# Designing a nanobody against an Actinomycetes monooxygenase

The target is a monooxygenase from Actinomycetes.

Target sequence: MLGLTVRWSLADAADGVEDRLATYVAETSHARFTGMAGLRFKIWRMVRGEWFEGCYVFATDEARAEFERTFTEGADTSPGSQIIGSSPILIEACDIVAVAEGWDGFAATPRC

Starting nanobody: EVQLVESGGGLVQAGGSLRLSCVASGITSDRFDMAWYRQPPGNERDWVATIAGDETYYADSVKGRFTVSRDNAKNTLYLQMNSLEPEDTATYYCWDWFYFIWGQGTLVTVSS

Computed backbone of the complex, before any changes:
Amino acid sequence: MLGLTVRWSLADAADGVEDRLATYVAETSHARFTGMAGLRFKIWRMVRGEWFEGCYVFATDEARAEFERTFTEGADTSPGSQIIGSSPILIEACDIVAVAEGWDGFAATPRC
Amino acid sequence: EVQLVESGGGLVQAGGSLRLSCVASGITSDRFDMAWYRQPPGNERDWVATIAGDETYYADSVKGRFTVSRDNAKNTLYLQMNSLEPEDTATYYCWDWFYFIWGQGTLVTVSS
Repeated sequence: MLGLTVRWSLADAADGVEDRLATYVAETSHARFTGMAGLRFKIWRMVRGEWFEGCYVFATDEARAEFERTFTEGADTSPGSQIIGSSPILIEACDIVAVAEGWDGFAATPRC
Repeated sequence: EVQLVESGGGLVQAGGSLRLSCVASGITSDRFDMAWYRQPPGNERDWVATIAGDETYYADSVKGRFTVSRDNAKNTLYLQMNSLEPEDTATYYCWDWFYFIWGQGTLVTVSS
């Protein structure tokens, strides 16, 4: 399984958490995952007021398994959990059936 | 390769202060998602503090007494520990959230 999903609920998070998460991603997390060995790519996703999610696609099952094991051990105190104020509601390995790149390709998230 | 080396531990009287350092070598970004943990003798590791981007978070047991900070020019994470209590006696470890590595630890002993 090359995929990993980590989701937090935002339902009980403090006001302004979405902007704090976007700032954290733009200023810190994006740079740290950019070029990470064993990772093909990561998408940060959110529905404001509802949930925040990291979606990972790894190069190998071993890389996914090691990341998942280590992340799960410290999940309650991870940066995402600290910013949100609660632990992930989902940490789930999955198969990546396919990835398609449309004609317009990918656009990188701008750095601040 | 990334390595973390803690220093600054020692013997101190209750009410005293210490500053711990964690030097990170081999990091390719000057942004830190790092944490301090401690392991009291005969117990499990407990989370102490986290730096995530520009935000800091503390365990309830150390709030107001401990301060985490960083020096990006030196790739160093600090833990300033004030008003030390015998219950703070532990081996203190730093942890990096991108490389999933621990340092070797530095022993702090607080005598009554």

Structures and outcomes alike are computed, so each verdict comes from a prediction and not from an assay.

## CDR1 and CDR3

Q: In the starting binder, Arg31 forms a salt bridge and a backbone hydrogen bond with target Glu27, while Trp97 rests on target Gly74, Ser78 and Pro79. What do Arg31Lys and Trp97Ile do together?

A: The pair scores below the start, which remains the working design. The variant cannot be placed reliably on the target. Lysine keeps the charge but offers fewer hydrogen bonds, and isoleucine covers less surface than tryptophan, so either substitution could be responsible.

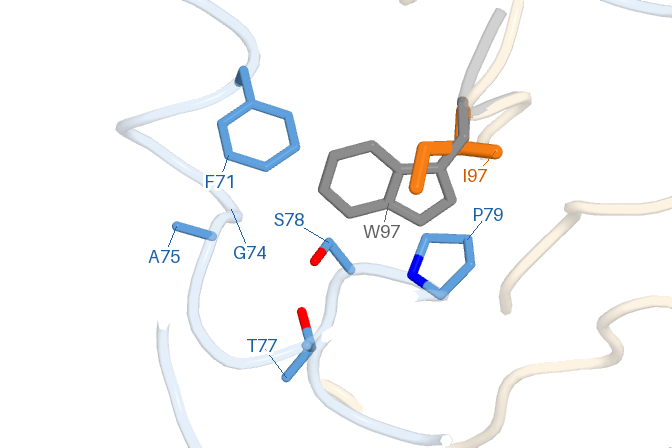
Trp97Ile laid onto the earlier pose, with the old side chain gray, the new one orange, and target residues including Gly74, Ser78 and Pro79 blue. Dashes in these pictures mark polar contacts in a single prediction; some don't hold up in repeat predictions, and the text doesn't count them.

Q: What if Trp97Asp alone replaces the ring lying on target Gly74, Ser78 and Pro79?

A: The predicted effect is negative, and no dependable binding arrangement emerges. Glycine and proline offer a surface that suits a broad, flat ring. A short, charged aspartate probably leaves it uncovered and is costly to bury.

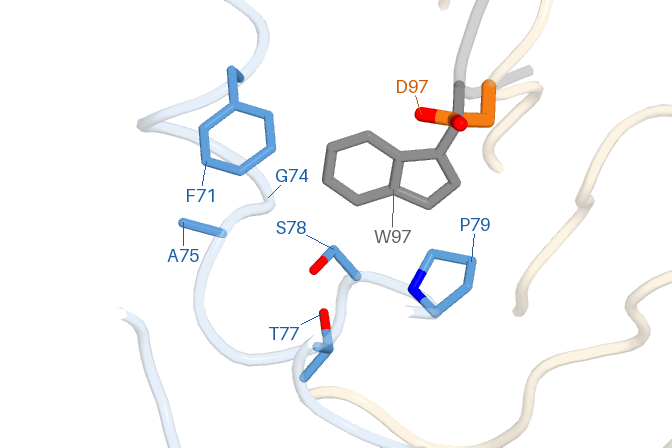
Trp97Asp beside target Phe71, Gly74, Ser78 and Pro79.

Q: How do Arg31Tyr and Trp97Tyr fare, changing the binder's contacts with target Glu27 and the Pro79 patch, respectively?

A: This variant is predicted to bind worse than the start, and its position is uncertain. Tyrosine is a smaller aromatic than tryptophan and lacks arginine's charge, but the trial cannot separate the two effects.

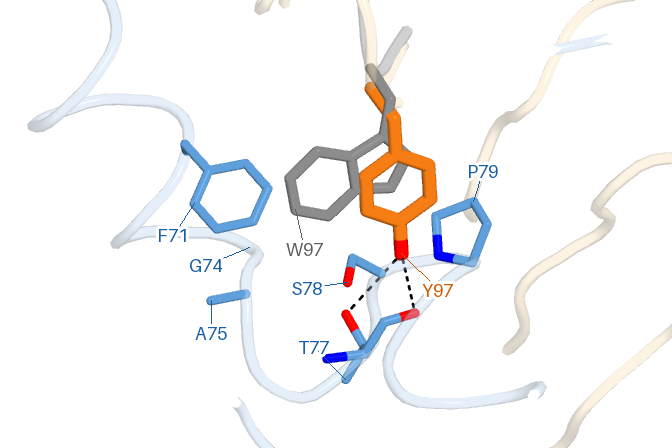
Trp97Tyr with target Gly74, Thr77, Ser78 and Pro79.

## CDR2 and its neighbors

Q: Binder Glu55 forms a salt bridge with target Arg20. What follows from Glu55Arg?

A: It comes out behind in the prediction, with no trustworthy model of the complex. Reversing the charge likely turns an attraction to target Arg20 into a repulsion.

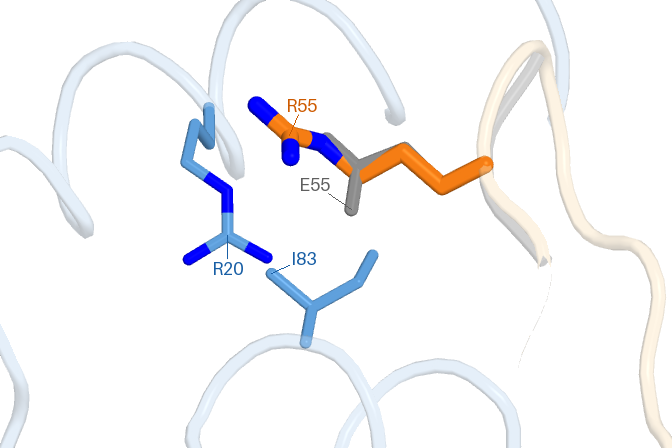
Glu55Arg laid onto the earlier pose, near target Arg20 and Ile83.

Q: Binder Ala52 touches target Pro79, and binder Arg31 pairs with target Glu27. What is the effect of combining Ala52Trp and Arg31Tyr?

A: The result is a poorer predicted binder, so the start is still the working design. The new contacts cannot be assigned with confidence. Tryptophan may crowd a space that fits alanine, though the loss of the arginine could also contribute.

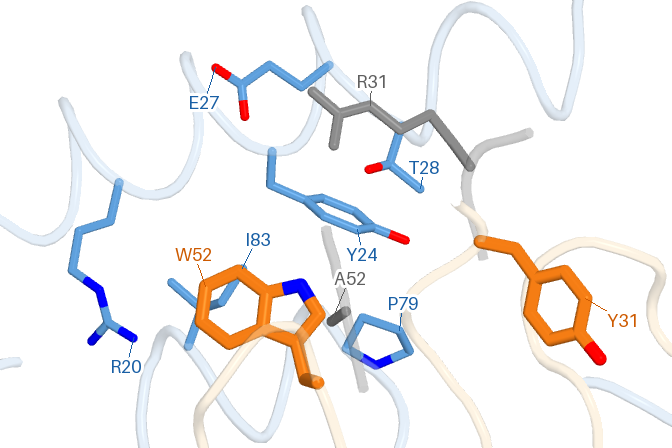
Ala52Trp and Arg31Tyr among target Arg20, Tyr24, Glu27 and Pro79.

Q: Binder Thr50 sits against target Gln82. What does Thr50Leu do?

A: It scores far above the start and becomes the working design. Leu50 keeps the contact with target Gln82 and also reaches Pro79. The longer, nonpolar side chain plausibly fills space beside the proline ring that threonine leaves open.

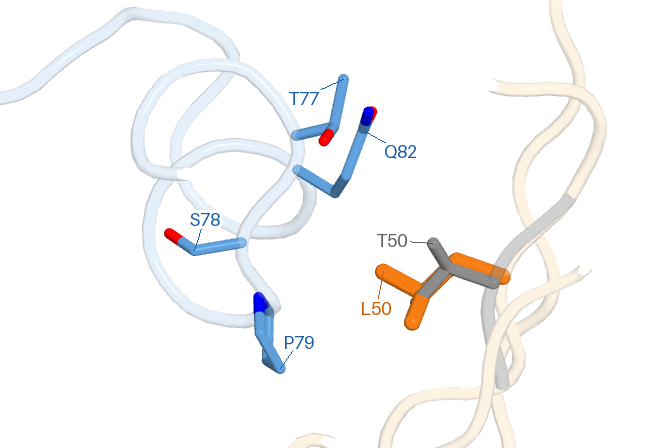
Thr50Leu with target Thr77, Ser78, Pro79 and Gln82.

## Around target Tyr24, Glu27 and Arg32

Q: With Leu50 in place, binder Arg31 only grazes target Glu27, Thr28 and Arg32. How does Arg31Ser compare?

A: It scores about level with the working design and is not adopted. Ser31 just brushes target Thr28 and Arg32. The salt bridge of the starting model is already absent here, so there seems to be little for a shorter side chain to lose.

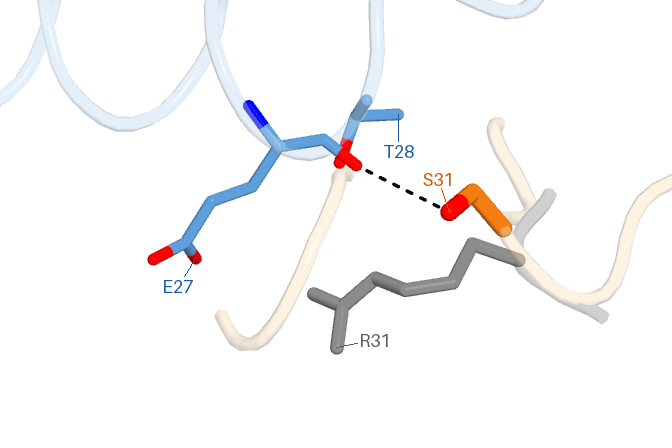
Arg31Ser opposite target Glu27 and Thr28.

Q: Asp33, in the binder's CDR1, hydrogen bonds to target Tyr24 and lies against both Tyr24 and Pro79. What happens with Asp33Gln?

A: The variant is predicted to bind far worse and has no reliable placement. Glutamine can form hydrogen bonds, but it is longer and neutral. The bond to the tyrosine may depend on aspartate's particular reach and charge.

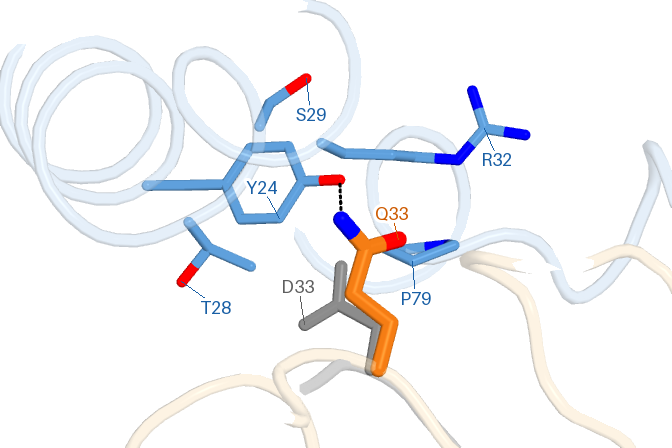
Asp33Gln near target Tyr24, Thr28, Arg32 and Pro79.

Q: And Asp33Phe, which swaps that partner of target Tyr24 and Pro79 for an aromatic ring?

A: The predicted effect is strongly negative. The model leaves the binding geometry unresolved, but phenylalanine cannot reproduce the hydrogen bond and may be too bulky for the site.

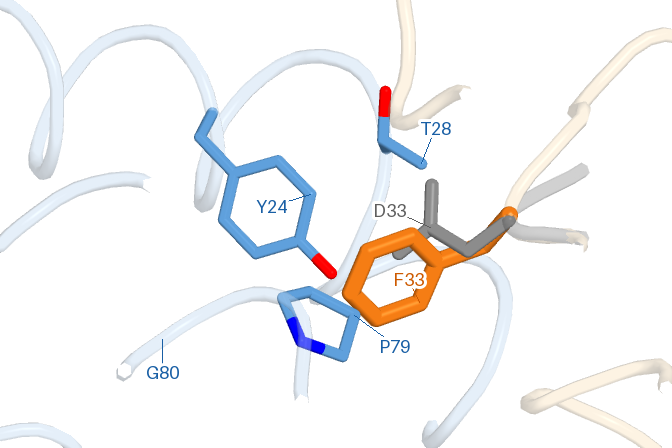
Asp33Phe laid onto the earlier pose, with target Tyr24, Thr28, Pro79 and Gly80.

Q: What does Arg31Asn do where the binder's arginine lightly touches target Glu27, Thr28 and Arg32?

A: Predicted binding is essentially unchanged, and the working design keeps Arg31. Asn31 makes no consistent contact with the target, which again suggests that this side chain contributes little.

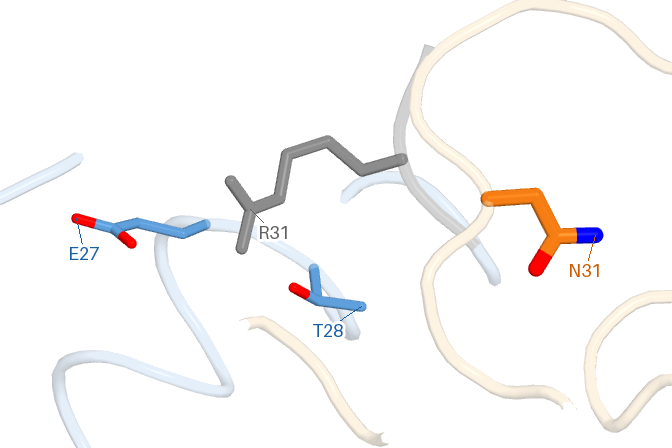
Arg31Asn beside target Glu27 and Thr28.

Q: Phe98, in the binder's CDR3, leans on target Arg32. How does Phe98Asp fare?

A: It scores below the working design. Asp98 forms a salt bridge with target Arg32, while the one between binder Glu55 and target Arg20 disappears. The new charge pair apparently does not repay that loss and the cost of taking a carboxylate out of water.

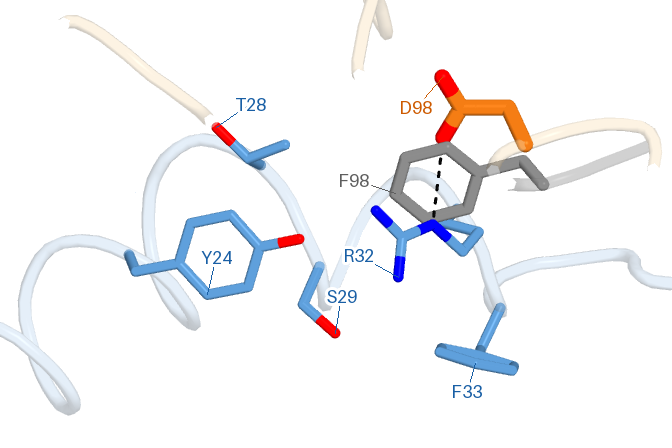
Phe98Asp with target Thr28, Arg32 and Phe33.

Q: Asp33Gly removes the binder side chain that meets target Tyr24 and Pro79. What is the result?

A: This is a far poorer predicted binder, with no convincing fit to the target. Glycine adds no bulk, so crowding cannot explain all the results at this position. Glutamine, phenylalanine and glycine all lack the carboxylate, pointing to its bond with target Tyr24 as the likely requirement.

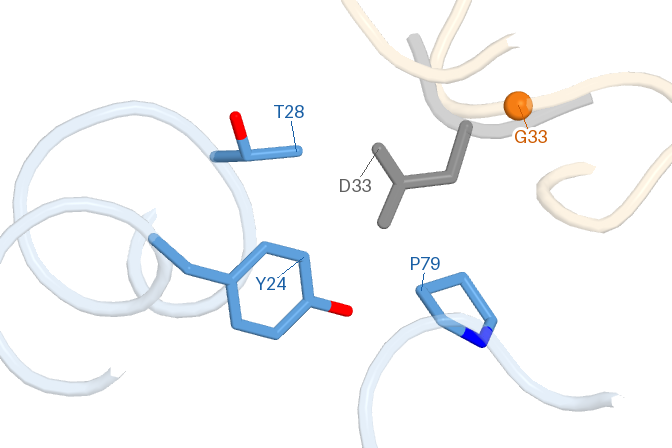
Asp33Gly near target Tyr24, Thr28 and Pro79.

Q: What about Phe98Trp, which enlarges the binder ring resting on target Arg32?

A: It comes out ahead in the prediction and joins Leu50 in the working design. Trp98 touches target Arg32, Phe33, Phe67, Phe71 and Pro79, and binder Arg31 settles against target Glu27. Reaching this aromatic cluster probably helps, and its nonpolar character may also explain why aspartate suits the position less well.

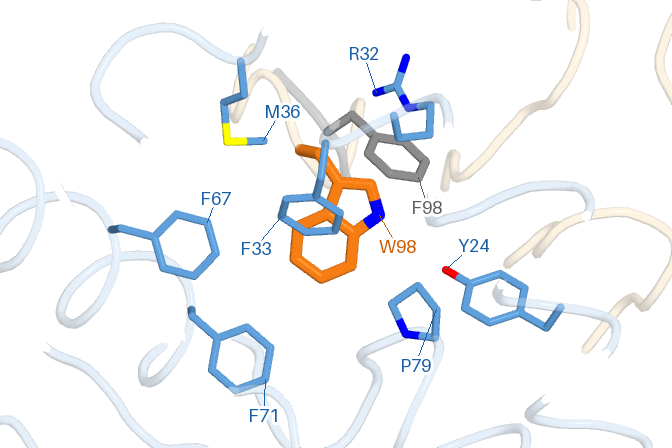
Phe98Trp among target Arg32, Phe33, Phe67, Phe71 and Pro79.

## Beside target Gln82 and Ile83

Q: Tyr57, in the binder's CDR2, hydrogen bonds to target Arg20 and lies across Gln82 and Ile83. What does removing its hydroxyl by Tyr57Phe do?

A: The variant is predicted to bind better, and Phe57 is carried forward. The ring keeps both packing contacts and gives up the hydrogen bond. The contacts do not explain the gain, though the hydroxyl may cost more in lost hydration than its bond returns.

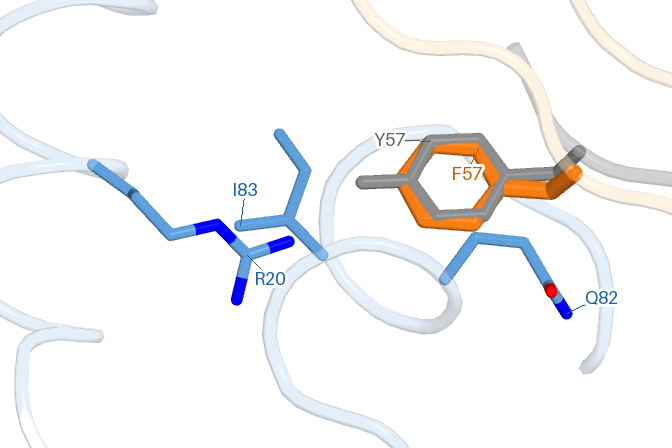
Tyr57Phe with target Arg20, Gln82 and Ile83.

Q: Phe57Met exchanges that ring on target Gln82 and Ile83 for a flexible chain. How does it compare?

A: It scores far below the working design. Met57 holds on to target Gln82 but loses Ile83, and binder Trp98 loses contact with target Thr28 and Ala31. Binder Ala52 and Glu55 gain contacts with target Tyr24 and Ile83, respectively, and binder Asp96 gains a salt bridge with target Arg32, yet these do not compensate. Since tyrosine and phenylalanine both span target Gln82 and Ile83, a rigid ring appears to matter here.

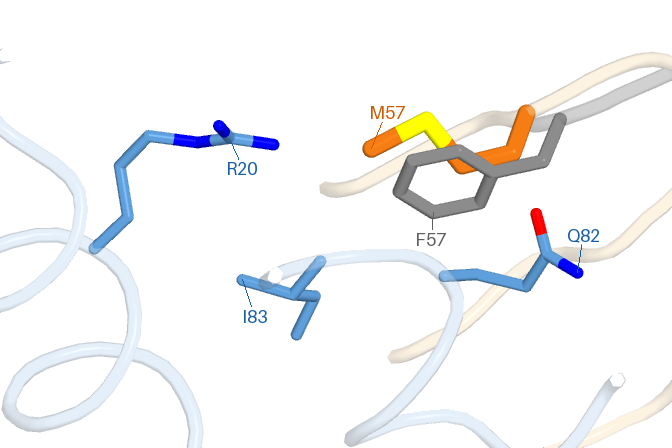
Phe57Met beside target Arg20, Gln82 and Ile83.

## The loops along the target's helices

Q: Binder Arg31 now hydrogen bonds to the backbone of target Glu27. What does Arg31Asn do in this setting?

A: The predicted effect is about neutral, and Arg31 stays. Asn31 makes only faint contact with target Glu27, so the backbone bond seems dispensable too.

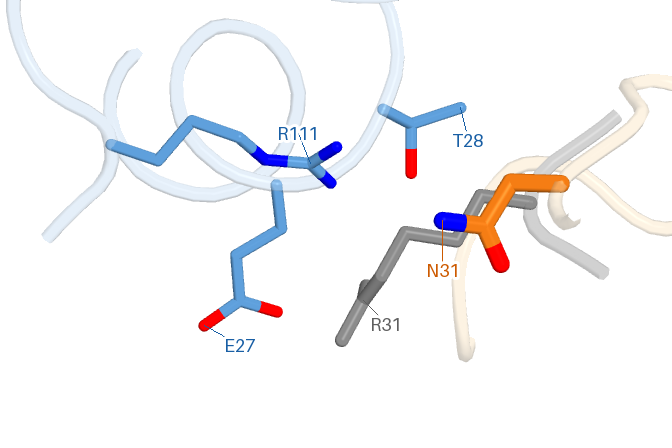
Arg31Asn with target Glu27, Thr28 and Arg111.

Q: In the current model, binder Trp98 lies on target Thr28, Ala31 and Arg32, and binder Phe100 on target Phe67 and Thr70. What do Trp98Thr and Phe100His do together?

A: They make a better predicted binder, and both enter the working design. Thr98 hydrogen bonds to target Arg32 and contacts Arg32 and Phe33. His100 retains target Phe67 and Thr70, adds Phe71, and hydrogen bonds to Thr70.

Nearby, binder Ser29 meets target Arg32, while binder Arg31 touches target Thr28 and gains a backbone hydrogen bond with target Arg32. Binder Trp97 loses its own backbone bond to that arginine, and binder Asp33 and Ala52 lose contact with target Pro79. Adding hydrogen bonds while keeping some packing may account for the gain, but neither substitution can be credited alone.

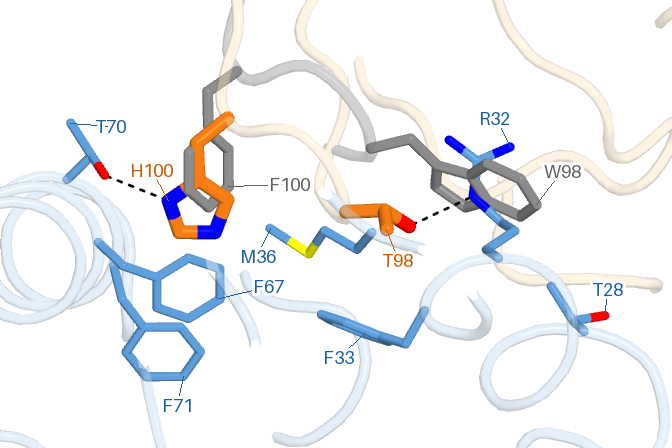
Trp98Thr and Phe100His among target Arg32, Phe33, Phe67, Thr70 and Phe71.

Q: Gly53, in the binder's CDR2, hardly reaches target Tyr24 and Thr28. What does Gly53Phe bring?

A: It comes out behind in the prediction and is set aside. Phe53 lies against target Thr23 and Glu27, binder Asp33 gains target Thr28, and binder Asp54 no longer sits near the like charge of target Glu27. Binder Ser29, however, loses target Arg32. These mostly favorable-looking changes do not explain the result; the loop may need glycine's backbone freedom.

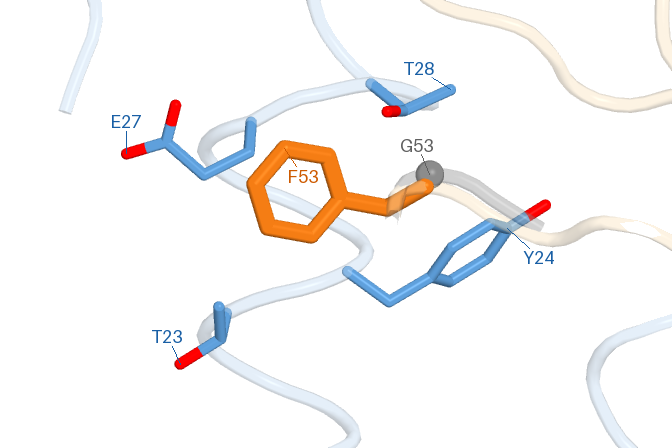
Gly53Phe near target Thr23, Tyr24, Glu27 and Thr28.

## The whole interface

The best design carries Thr50Leu, Tyr57Phe, Phe98Thr and Phe100His. It is predicted to bind far better than the start, and its interface is modelled with confidence.

Final sequence: EVQLVESGGGLVQAGGSLRLSCVASGITSDRFDMAWYRQPPGNERDWVALIAGDETFYADSVKGRFTVSRDNAKNTLYLQMNSLEPEDTATYYCWDWTYHIWGQGTLVTVSS

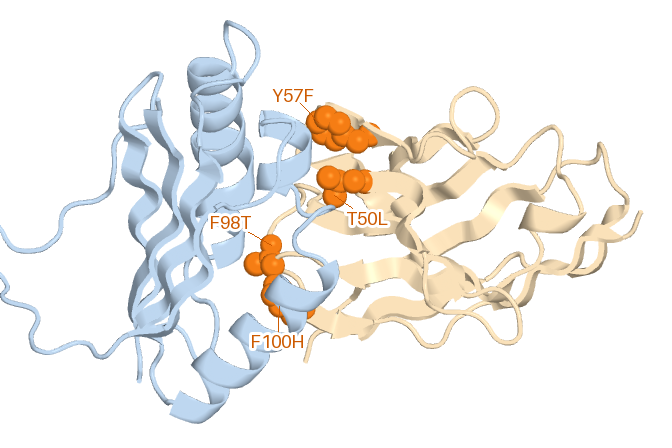
The final complex, with the target pale blue, the binder pale orange, and side chains that differ from the start as orange spheres.

The predictions favor nonpolar cover for the target surface from Gly74 to Ile83: a broad tryptophan at binder position 97, leucine at 50, and an aromatic ring at 57, preferably phenylalanine. They also strongly favor keeping binder Asp33 as the partner of target Tyr24, and they support an acidic residue at 55 opposite target Arg20. Binder framework residues Tyr37 and Trp47 contact target Thr77, but their importance is untested.

Around target Arg32 and Thr70, the preferred combination is binder Thr98 with His100, which offers both packing and hydrogen bonds. Binder position 31 tolerates serine or asparagine in the Leu50 designs tested.

The predictions argue most strongly against replacing binder Asp33 or putting methionine at 57. They also disfavor aspartate at 97 or 98, arginine at 55 and phenylalanine at 53. An extra contact or salt bridge does not by itself make a better predicted binder for this target.